The target is a DUF1934 family protein from Lactobacillales.

Target sequence: MQLSEKEIEIVAHEAVATSFVIERFDVPEQLSSLMFRLDVSDHPIDIALIYDSQYNLRAELTGISSKKRFIISEDEMIASNGTKVGTIPAGEWLMALQIAGKPQDKHWACRYTIEGFRSDDII

Starting minibinder sequence: MDFYEILEEINEIEDVSELASKLVQVLSIFKKMKDFAEDEDDKKYPKKMLEIVLDEIEKRLEYIQNQ

Structure prediction before any mutation:
């Protein structure tokens, strides 16, 4: 099921070399996995951090330069590298994106989708 | 770390990377507070405090970006 779809834009001020973004999304009960798709425009994400509703760090990904797809899961065989395997608690989750470098143009954007899967959705 | 000290530290940060590091520190602190809470009523206060701190971080980020 689709949990979130959003486009983030930052128009960098002349003096600012880097930035970060805090995004929140709601996770319903009874999910076993979350799939993230990030599509970054001109400047990479240095670090992406995802915290669950219990404030546990569930993902730490570096060097996202264009498109990235990853899965946070209770199933070790499905979970992506850079994620922490464990249950998917319901509630409000947090995604922090630290944006890399000094941009040559003053515009940064990221489009993302977050999909949830129940354990019976995976065979 | 004292809640008011956290807010003061945020308002003194001039570097975005330092502000991002503060975010990570704050989330770790509030996770520990949540983990040591004995019931759901005890968890309400840390949650409200975290919301205030996150709002302050976002305001400080906007200030730094618009200088």
């Amino acid at each position: 099921m689709q949990l979130s779809e959003k486009e983030i834009e930052i128009v960098a001020h002349e003096a600012v070399a880097t930035s970060f973004v805090i995004e929140r999304f709601d996770v319903p009960e009874q999910l076993s996995s979350l799939m993230f798709r990030l599509d970054v425009s001109d400047h990479p994400i240095d670090i992406a951090l995802i915290y669950d509703s219990q404030y546990n760090l569930r993902a730490e990904l570096t060097g996202i330069s264009s498109k990235k797809r990853f899965i946070i899961s209770e199933d070790e065989m499905i979970a992506s590298n850079g994620t922490k395997v464990g249950t998917i608690p319901a509630g409000e989750w947090l995604m922090a994106l630290q944006i890399a470098g000094k941009p040559q143009d003053k515009h940064w954007a990221c489009r993302y989708t977050i999909e949830g899967f129940r354990s019976d959705d995976i065979i | 770390m004292d809640f008011y000290e956290i807010l003061e530290e945020i308002n003194e940060i001039e570097d975005v990377s330092e502000l991002a590091s503060k975010l990570v520190q704050v989330l770790s602190i509030f996770k520990k507070m949540k983990d040591f809470a004995e019931d759901e009523d005890d968890k309400k206060y840390p949650k409200k405090m975290l919301e205030i701190v996150l709002d302050e971080i976002e305001k400080r980020l906007e200030y730094i970006q618009n200088q």

All structures and effects on binding described here are computed, so they are plausible estimates rather than measurements.

## Variant 1: L23T

L23T places a small polar side chain in binder helix 2. The starting design, which is the first reference, has no reliable placement on the target, so the contacts of L23 are unknown. The variant scores below the reference. It also lacks a reliable placement, leaving the loss unexplained.

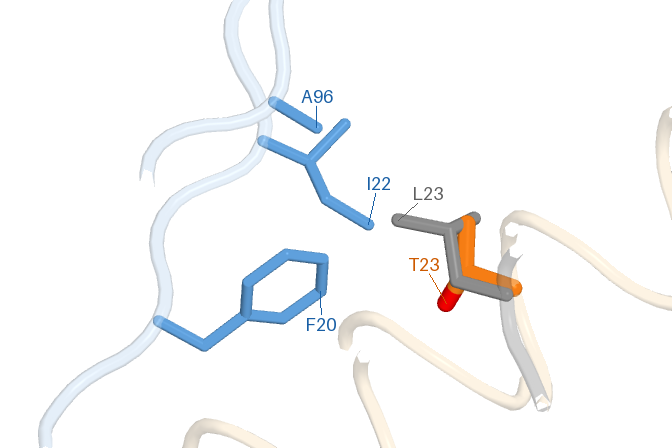
L23T near target F20, I22 and A96, with the old side chain gray, the new one orange and target residues blue. Each close-up shows one of several predicted models, with close polar atoms joined by dashes; the text goes by what most predictions agree on, which may be fewer bonds.

## Variant 2: A20I, L23K, K34M

These substitutions replace three helix 2 residues whose partners are likewise undefined. A weaker binder is expected. The binding mode remains uncertain, and no single substitution can be blamed.

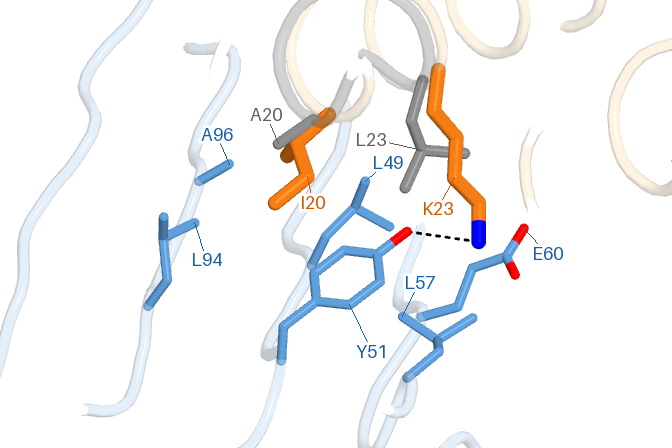
L23K and A20I with target L49, Y51, L57, E60, L94 and A96, the old binder overlaid on the new pose.

## Variant 3: V16I, E58I, Q67N

Isoleucines enter helices 2 and 3, and the terminal glutamine is shortened, all at positions without assignable contacts. This variant scores below the reference. It settles into no clear pose, and the starting design is retained.

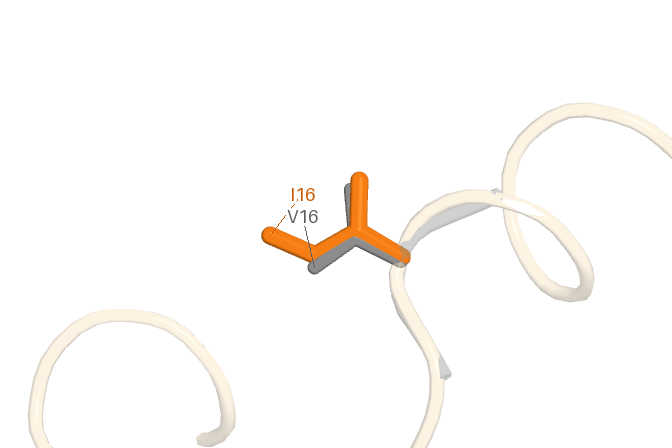
V16I, with the old binder overlaid on the new pose and no target residue near enough to draw.

## Variant 4: L23F, L27I, Q65Y

Two helix 2 leucines become phenylalanine and isoleucine, and a helix 3 glutamine becomes tyrosine. None of the old residues has known partners. The variant scores far above the reference and replaces it.

A defined interface appears. Binder F23 lies against target F20, I22, Y51 and A96, and binder I27 meets target Y51. Binder Y65 rests on target V16 and hydrogen-bonds to the backbone of target F20. The new rings plausibly anchor the helices on a nonpolar strand surface, which would suit the earlier threonine and lysine at position 23 less well. The individual contributions are not separated.

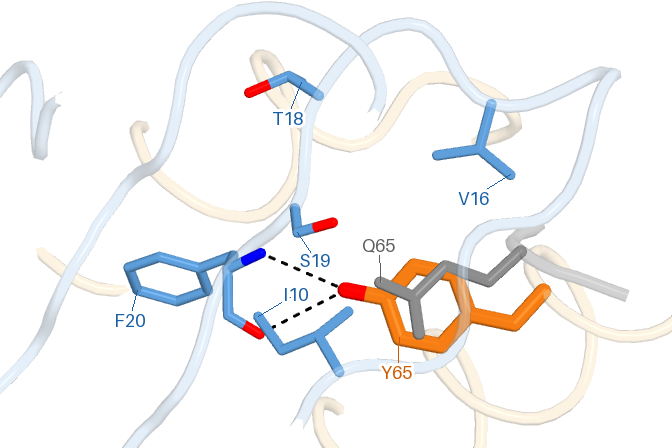
Q65Y with target I10, V16, T18, S19 and F20.

## Variant 5: L54V

L54V shortens a helix 3 residue that touches target L94. The result is expected to be a weaker binder. V54 contacts target I22 instead, as does binder E58, and binder S17 loses its hydrogen bond to target Q98. Valine may be too short to cover target L94.

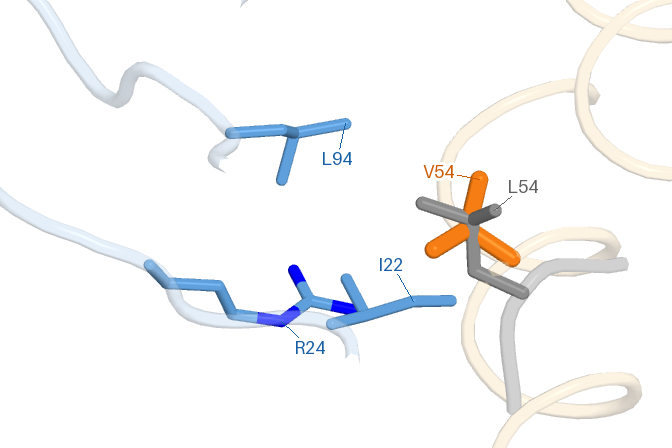
L54V with target I22, R24 and L94.

## Variant 6: V16I, V24K, I27V

In helix 2, V16 sits against target T18, S19 and F20, V24 grazes target L49 and Y51, and I27 contacts target Y51. With all three substituted, the design scores about level with the reference, which is kept.

I16 and V27 retain the same partners, while K24 lies along target L49 and forms a salt bridge with target E60. Binder F23 also reaches target L49, and binder Y65 adds a backbone hydrogen bond with target H13. The extra contacts bring no net benefit, perhaps because gains and costs cancel.

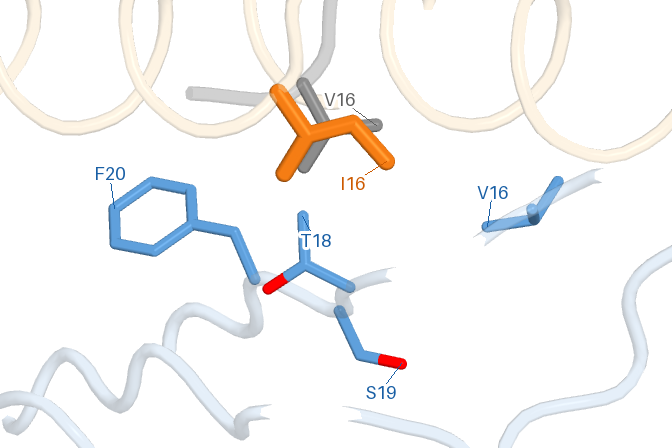
Binder V16I with target V16, T18, S19 and F20.

## Variant 7: V16L, L54N, Y65H

These substitutions alter binder V16, beside target T18 to F20; L54, on target L94; and Y65, which engages target V16 and the F20 backbone. The variant scores far below the reference and no longer has a dependable pose. A polar asparagine on a nonpolar patch, loss of the tyrosine hydroxyl or a poorly fitting leucine could each contribute.

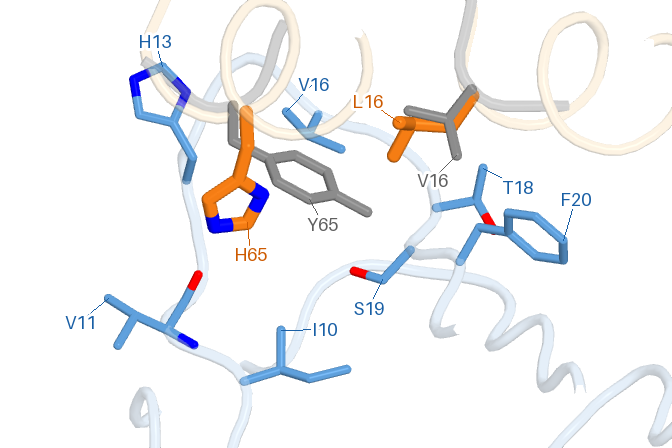
Y65H and V16L overlaid on the earlier design's pose, near target residues including H13, V16, T18, S19 and F20.

## Variant 8: I27M, K31W, L50Y

In the reference, I27 touches target Y51, K31 lies along target Y55 and N56 and hydrogen-bonds to the latter, and L50 in helix 3 meets target Y55. The substituted design is expected to bind more weakly.

M27 adds target Y55 and L94 to its partners, Y50 adds target L94, and W31 keeps the packing without the hydrogen bond. Binder F23, F30 and L54 gain contacts, but binder S17 parts from target Q98 and binder K47 from target Y55. The wider packing may not repay the lost polar interactions.

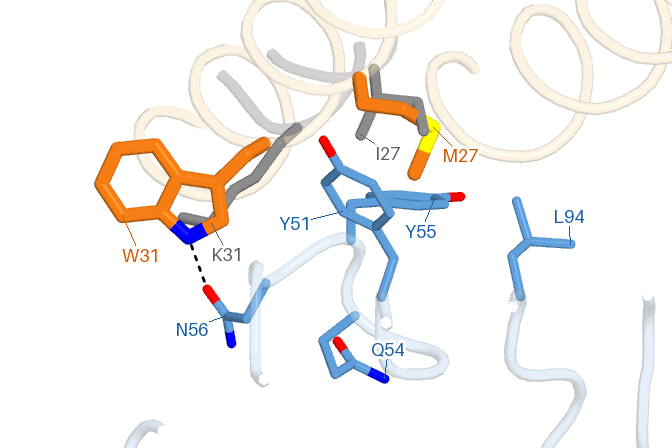
K31W and I27M with target Y51, Q54, Y55, N56 and L94.

## Variant 9: K31H, L54M, E58Q

The residues replaced are K31, on target Y55 and N56; L54, on target L94; and helix 3 residue E58, which forms a salt bridge with target R24. A much weaker binder is predicted. H31 and M54 preserve their predecessors' contacts, whereas Q58 has no stable partner. Loss of the charge pair is the most evident explanation, although E58Q is not tested alone.

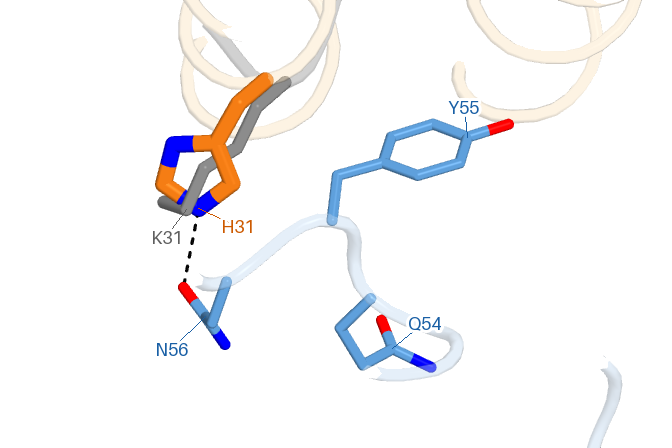
K31H with target Q54, Y55 and N56.

## Variant 10: V16W, K31Y, K34L

Along helix 2, V16 contacts target T18 to F20, K31 engages target Y55 and N56, and K34 touches target Q54 and Y55, hydrogen-bonding to the glutamine. Their replacement scores far below the reference. The binder can no longer be placed with confidence. Tryptophan may be too large for the valine's site, but the other substitutions could also matter.

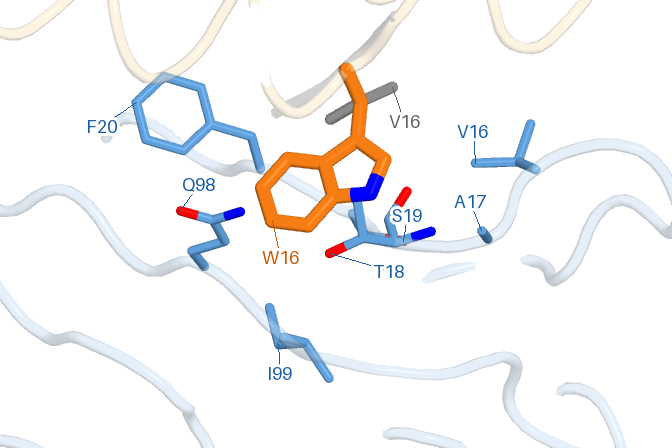
Binder V16W overlaid on the earlier design's pose, with target V16 to F20, Q98 and I99.

## Variant 11: L50F, E51R, D55E

All three substitutions fall in helix 3, where L50 contacts target Y55, E51 has no persistent partner and D55 only brushes target R24. This variant scores above the reference and is carried forward.

F50 spans target Y55 and L94, while R51 and E55 make no lasting contact in this model. Binder F23 gains target L94, and binder L54 gains target I22 and R24. Fuller nonpolar packing around the new ring is a likely reason, though the charge reversal at position 51 may also help.

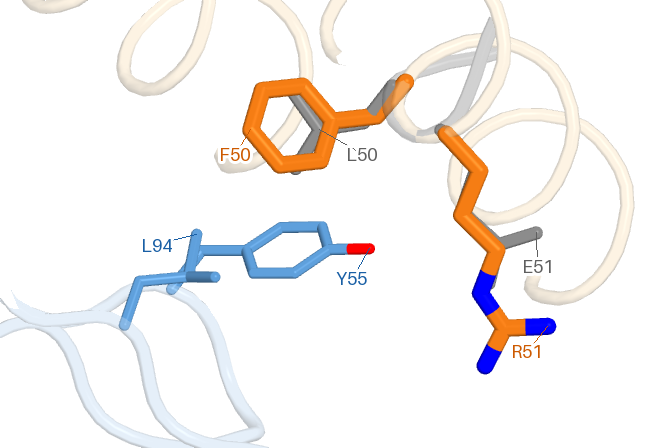
L50F and E51R with target Y55 and L94.

## Variant 12: A20P, K34N, L61M

Binder A20 in helix 2 and L61 in helix 3 both rest on target F20, and binder K34 engages target Q54 and Y55. The variant is expected to be a far weaker binder.

P20 and M61 still touch target F20. N34 keeps the hydrogen bond to target Q54, and binder K43 adds another. However, binder V16 loses target S19 and F20, and binder S17 loses target Q98. Proline, which cannot donate a backbone hydrogen bond, may distort this end of helix 2.

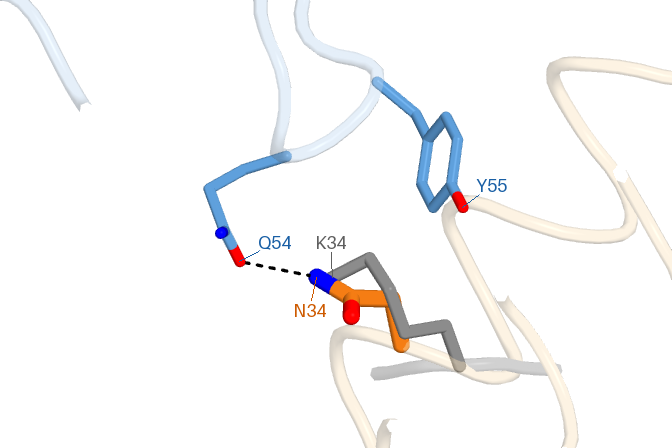
K34N with target Q54 and Y55.

## Variant 13: K34I

K34I removes the helix 2 lysine that hydrogen-bonds to target Q54 and lies against target Q54 and Y55. A stronger binder is expected, and it becomes the reference.

I34 covers the same residues without the hydrogen bond. Binder K47 gains a hydrogen bond to the backbone of target S53, while binder L54 leaves target R24 and binder Y65 and Q67 each lose a backbone hydrogen bond with target H13. Nonpolar packing against the target loop appears more useful here than the lysine's polar contact.

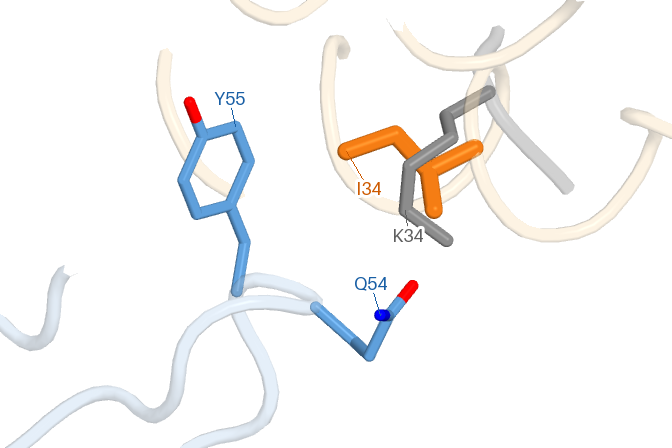
K34I with target Q54 and Y55.

## Variant 14: A20M, I27F, Y65I

Before substitution, A20 touches target F20 and I27 touches target Y51 and Y55. Y65 rests on target H13 and V16, with hydrogen bonds to target H13 and the F20 backbone. The combination scores far below the reference.

M20 extends to target L49, A96 and Q98, and F27 to target L94, but I65 only skims target V16 and S19. Binder F23, F30 and K47 lose interactions with target F20, Y55 and S53, respectively. Removing the tyrosine probably costs an anchor, and the bulkier helix 2 residues may displace their neighbors.

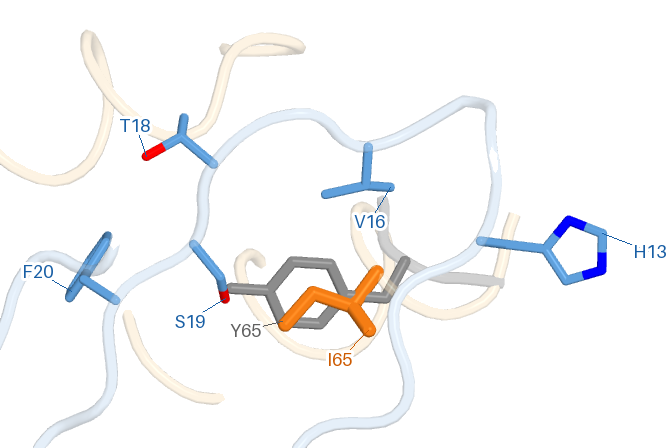
Y65I with target H13, V16, T18, S19 and F20.

## Variant 15: V16I

V16I adds one carbon to the binder side chain that sits against target T18, S19 and F20. Much weaker binding is predicted. I16 keeps those partners and binder L54 regains target R24, so the contacts do not explain the drop. The same substitution is part of variant 6, which shows no net change, suggesting that its effect depends on the surrounding sequence.

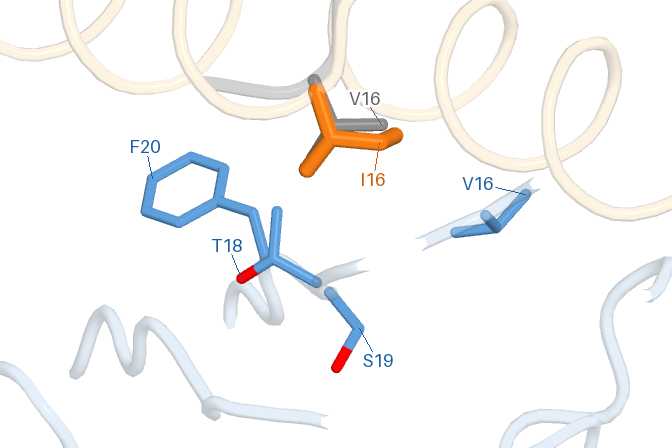
Binder V16I with target V16, T18, S19 and F20.

## Variant 16: F50I

F50I exchanges the helix 3 ring that contacts target Y55 for a branched aliphatic side chain. The design scores far below the reference. I50 still reaches target Y55, but binder I27 and F30 no longer do, and binder K47 loses its bond to target S53. The phenylalanine seems to hold together a cluster of binder residues around the tyrosine.

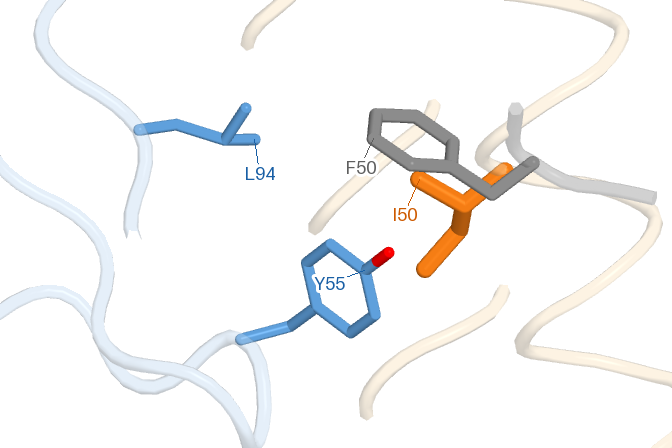
F50I with target Y55 and L94.

## Variant 17: V16I, K47M, F50V

Binder V16 lies against target T18 to F20, while binder K47 and F50 both touch target Y55, the lysine also bonding to the target S53 backbone. A far weaker binder is expected from replacing them.

The new residues keep the packing partners, but methionine cannot make the lysine's hydrogen bond. Binder I27 and F30 again lose target Y55, and binder L54 loses target L94. The resemblance to variant 16 implicates the missing ring, although V16I alone is also costly.

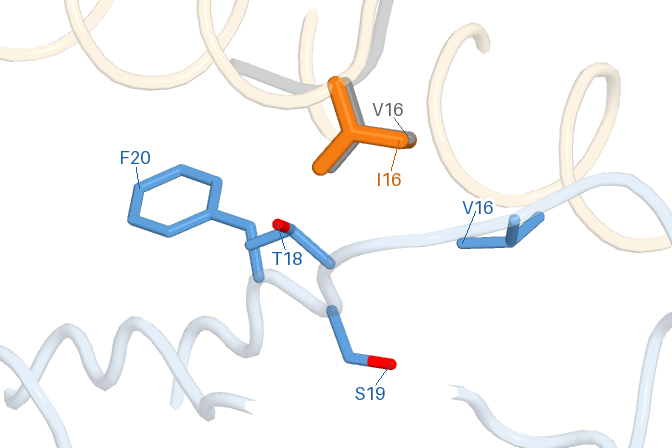
Binder V16I with target V16, T18, S19 and F20.

## Variant 18: F30L

F30L replaces a helix 2 ring that rests on target Y55. This variant scores far below the reference. L30 maintains the contact, but the hydrogen bond from binder K47 to target S53 disappears. A broad aromatic face may seat the target loop better than leucine does.

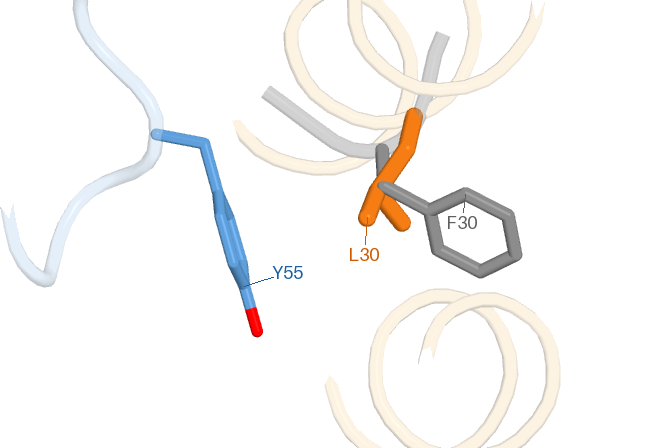
F30L with target Y55.

## Final design

The best design is variant 13, which carries L23F, L27I, K34I, L50F, E51R, D55E and Q65Y. It scores far above the starting design and has a confidently predicted interface.

Final sequence: MDFYEILEEINEIEDVSELASKFVQVISIFKKMIDFAEDEDDKKYPKKMFRIVLEEIEKRLEYIYNQ

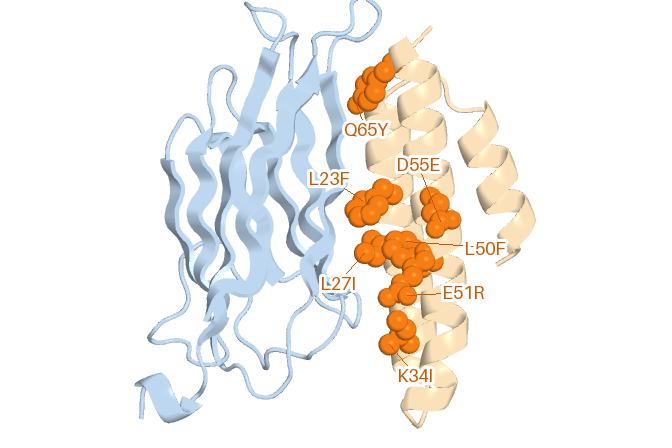
The final complex, with the target pale blue, the binder pale orange and side chains that differ from the start as orange spheres.

## What the target wants from a binder

The predictions favor two helices presenting nonpolar side chains to the target's strands. Binder F23 covers target F20, I22, Y51 and A96, binder V16, A20 and L61 gather around target F20, and binder L54 reaches target L94. At one end, binder Y65 combines packing on target H13 and V16 with a hydrogen bond to the target F20 backbone.

At the other end, binder I27, F30, K31, I34, K47 and F50 surround target Y55. Single substitutions favor phenylalanine at positions 30 and 50 and isoleucine at 34. Polar residues complete the modelled interface: binder K31, K43 and K47 hydrogen-bond to target N56, Q54 and S53, respectively, while binder E58 pairs with target R24 and, in the final model, binder R51 with target E92.

The predictions disfavor smaller aliphatic residues at binder positions 30 and 50, shortening L54, and enlarging V16 in the final sequence. Combined substitutions argue less directly against proline at position 20, neutralizing E58, replacing Y65, and adding bulk at the expense of existing hydrogen bonds.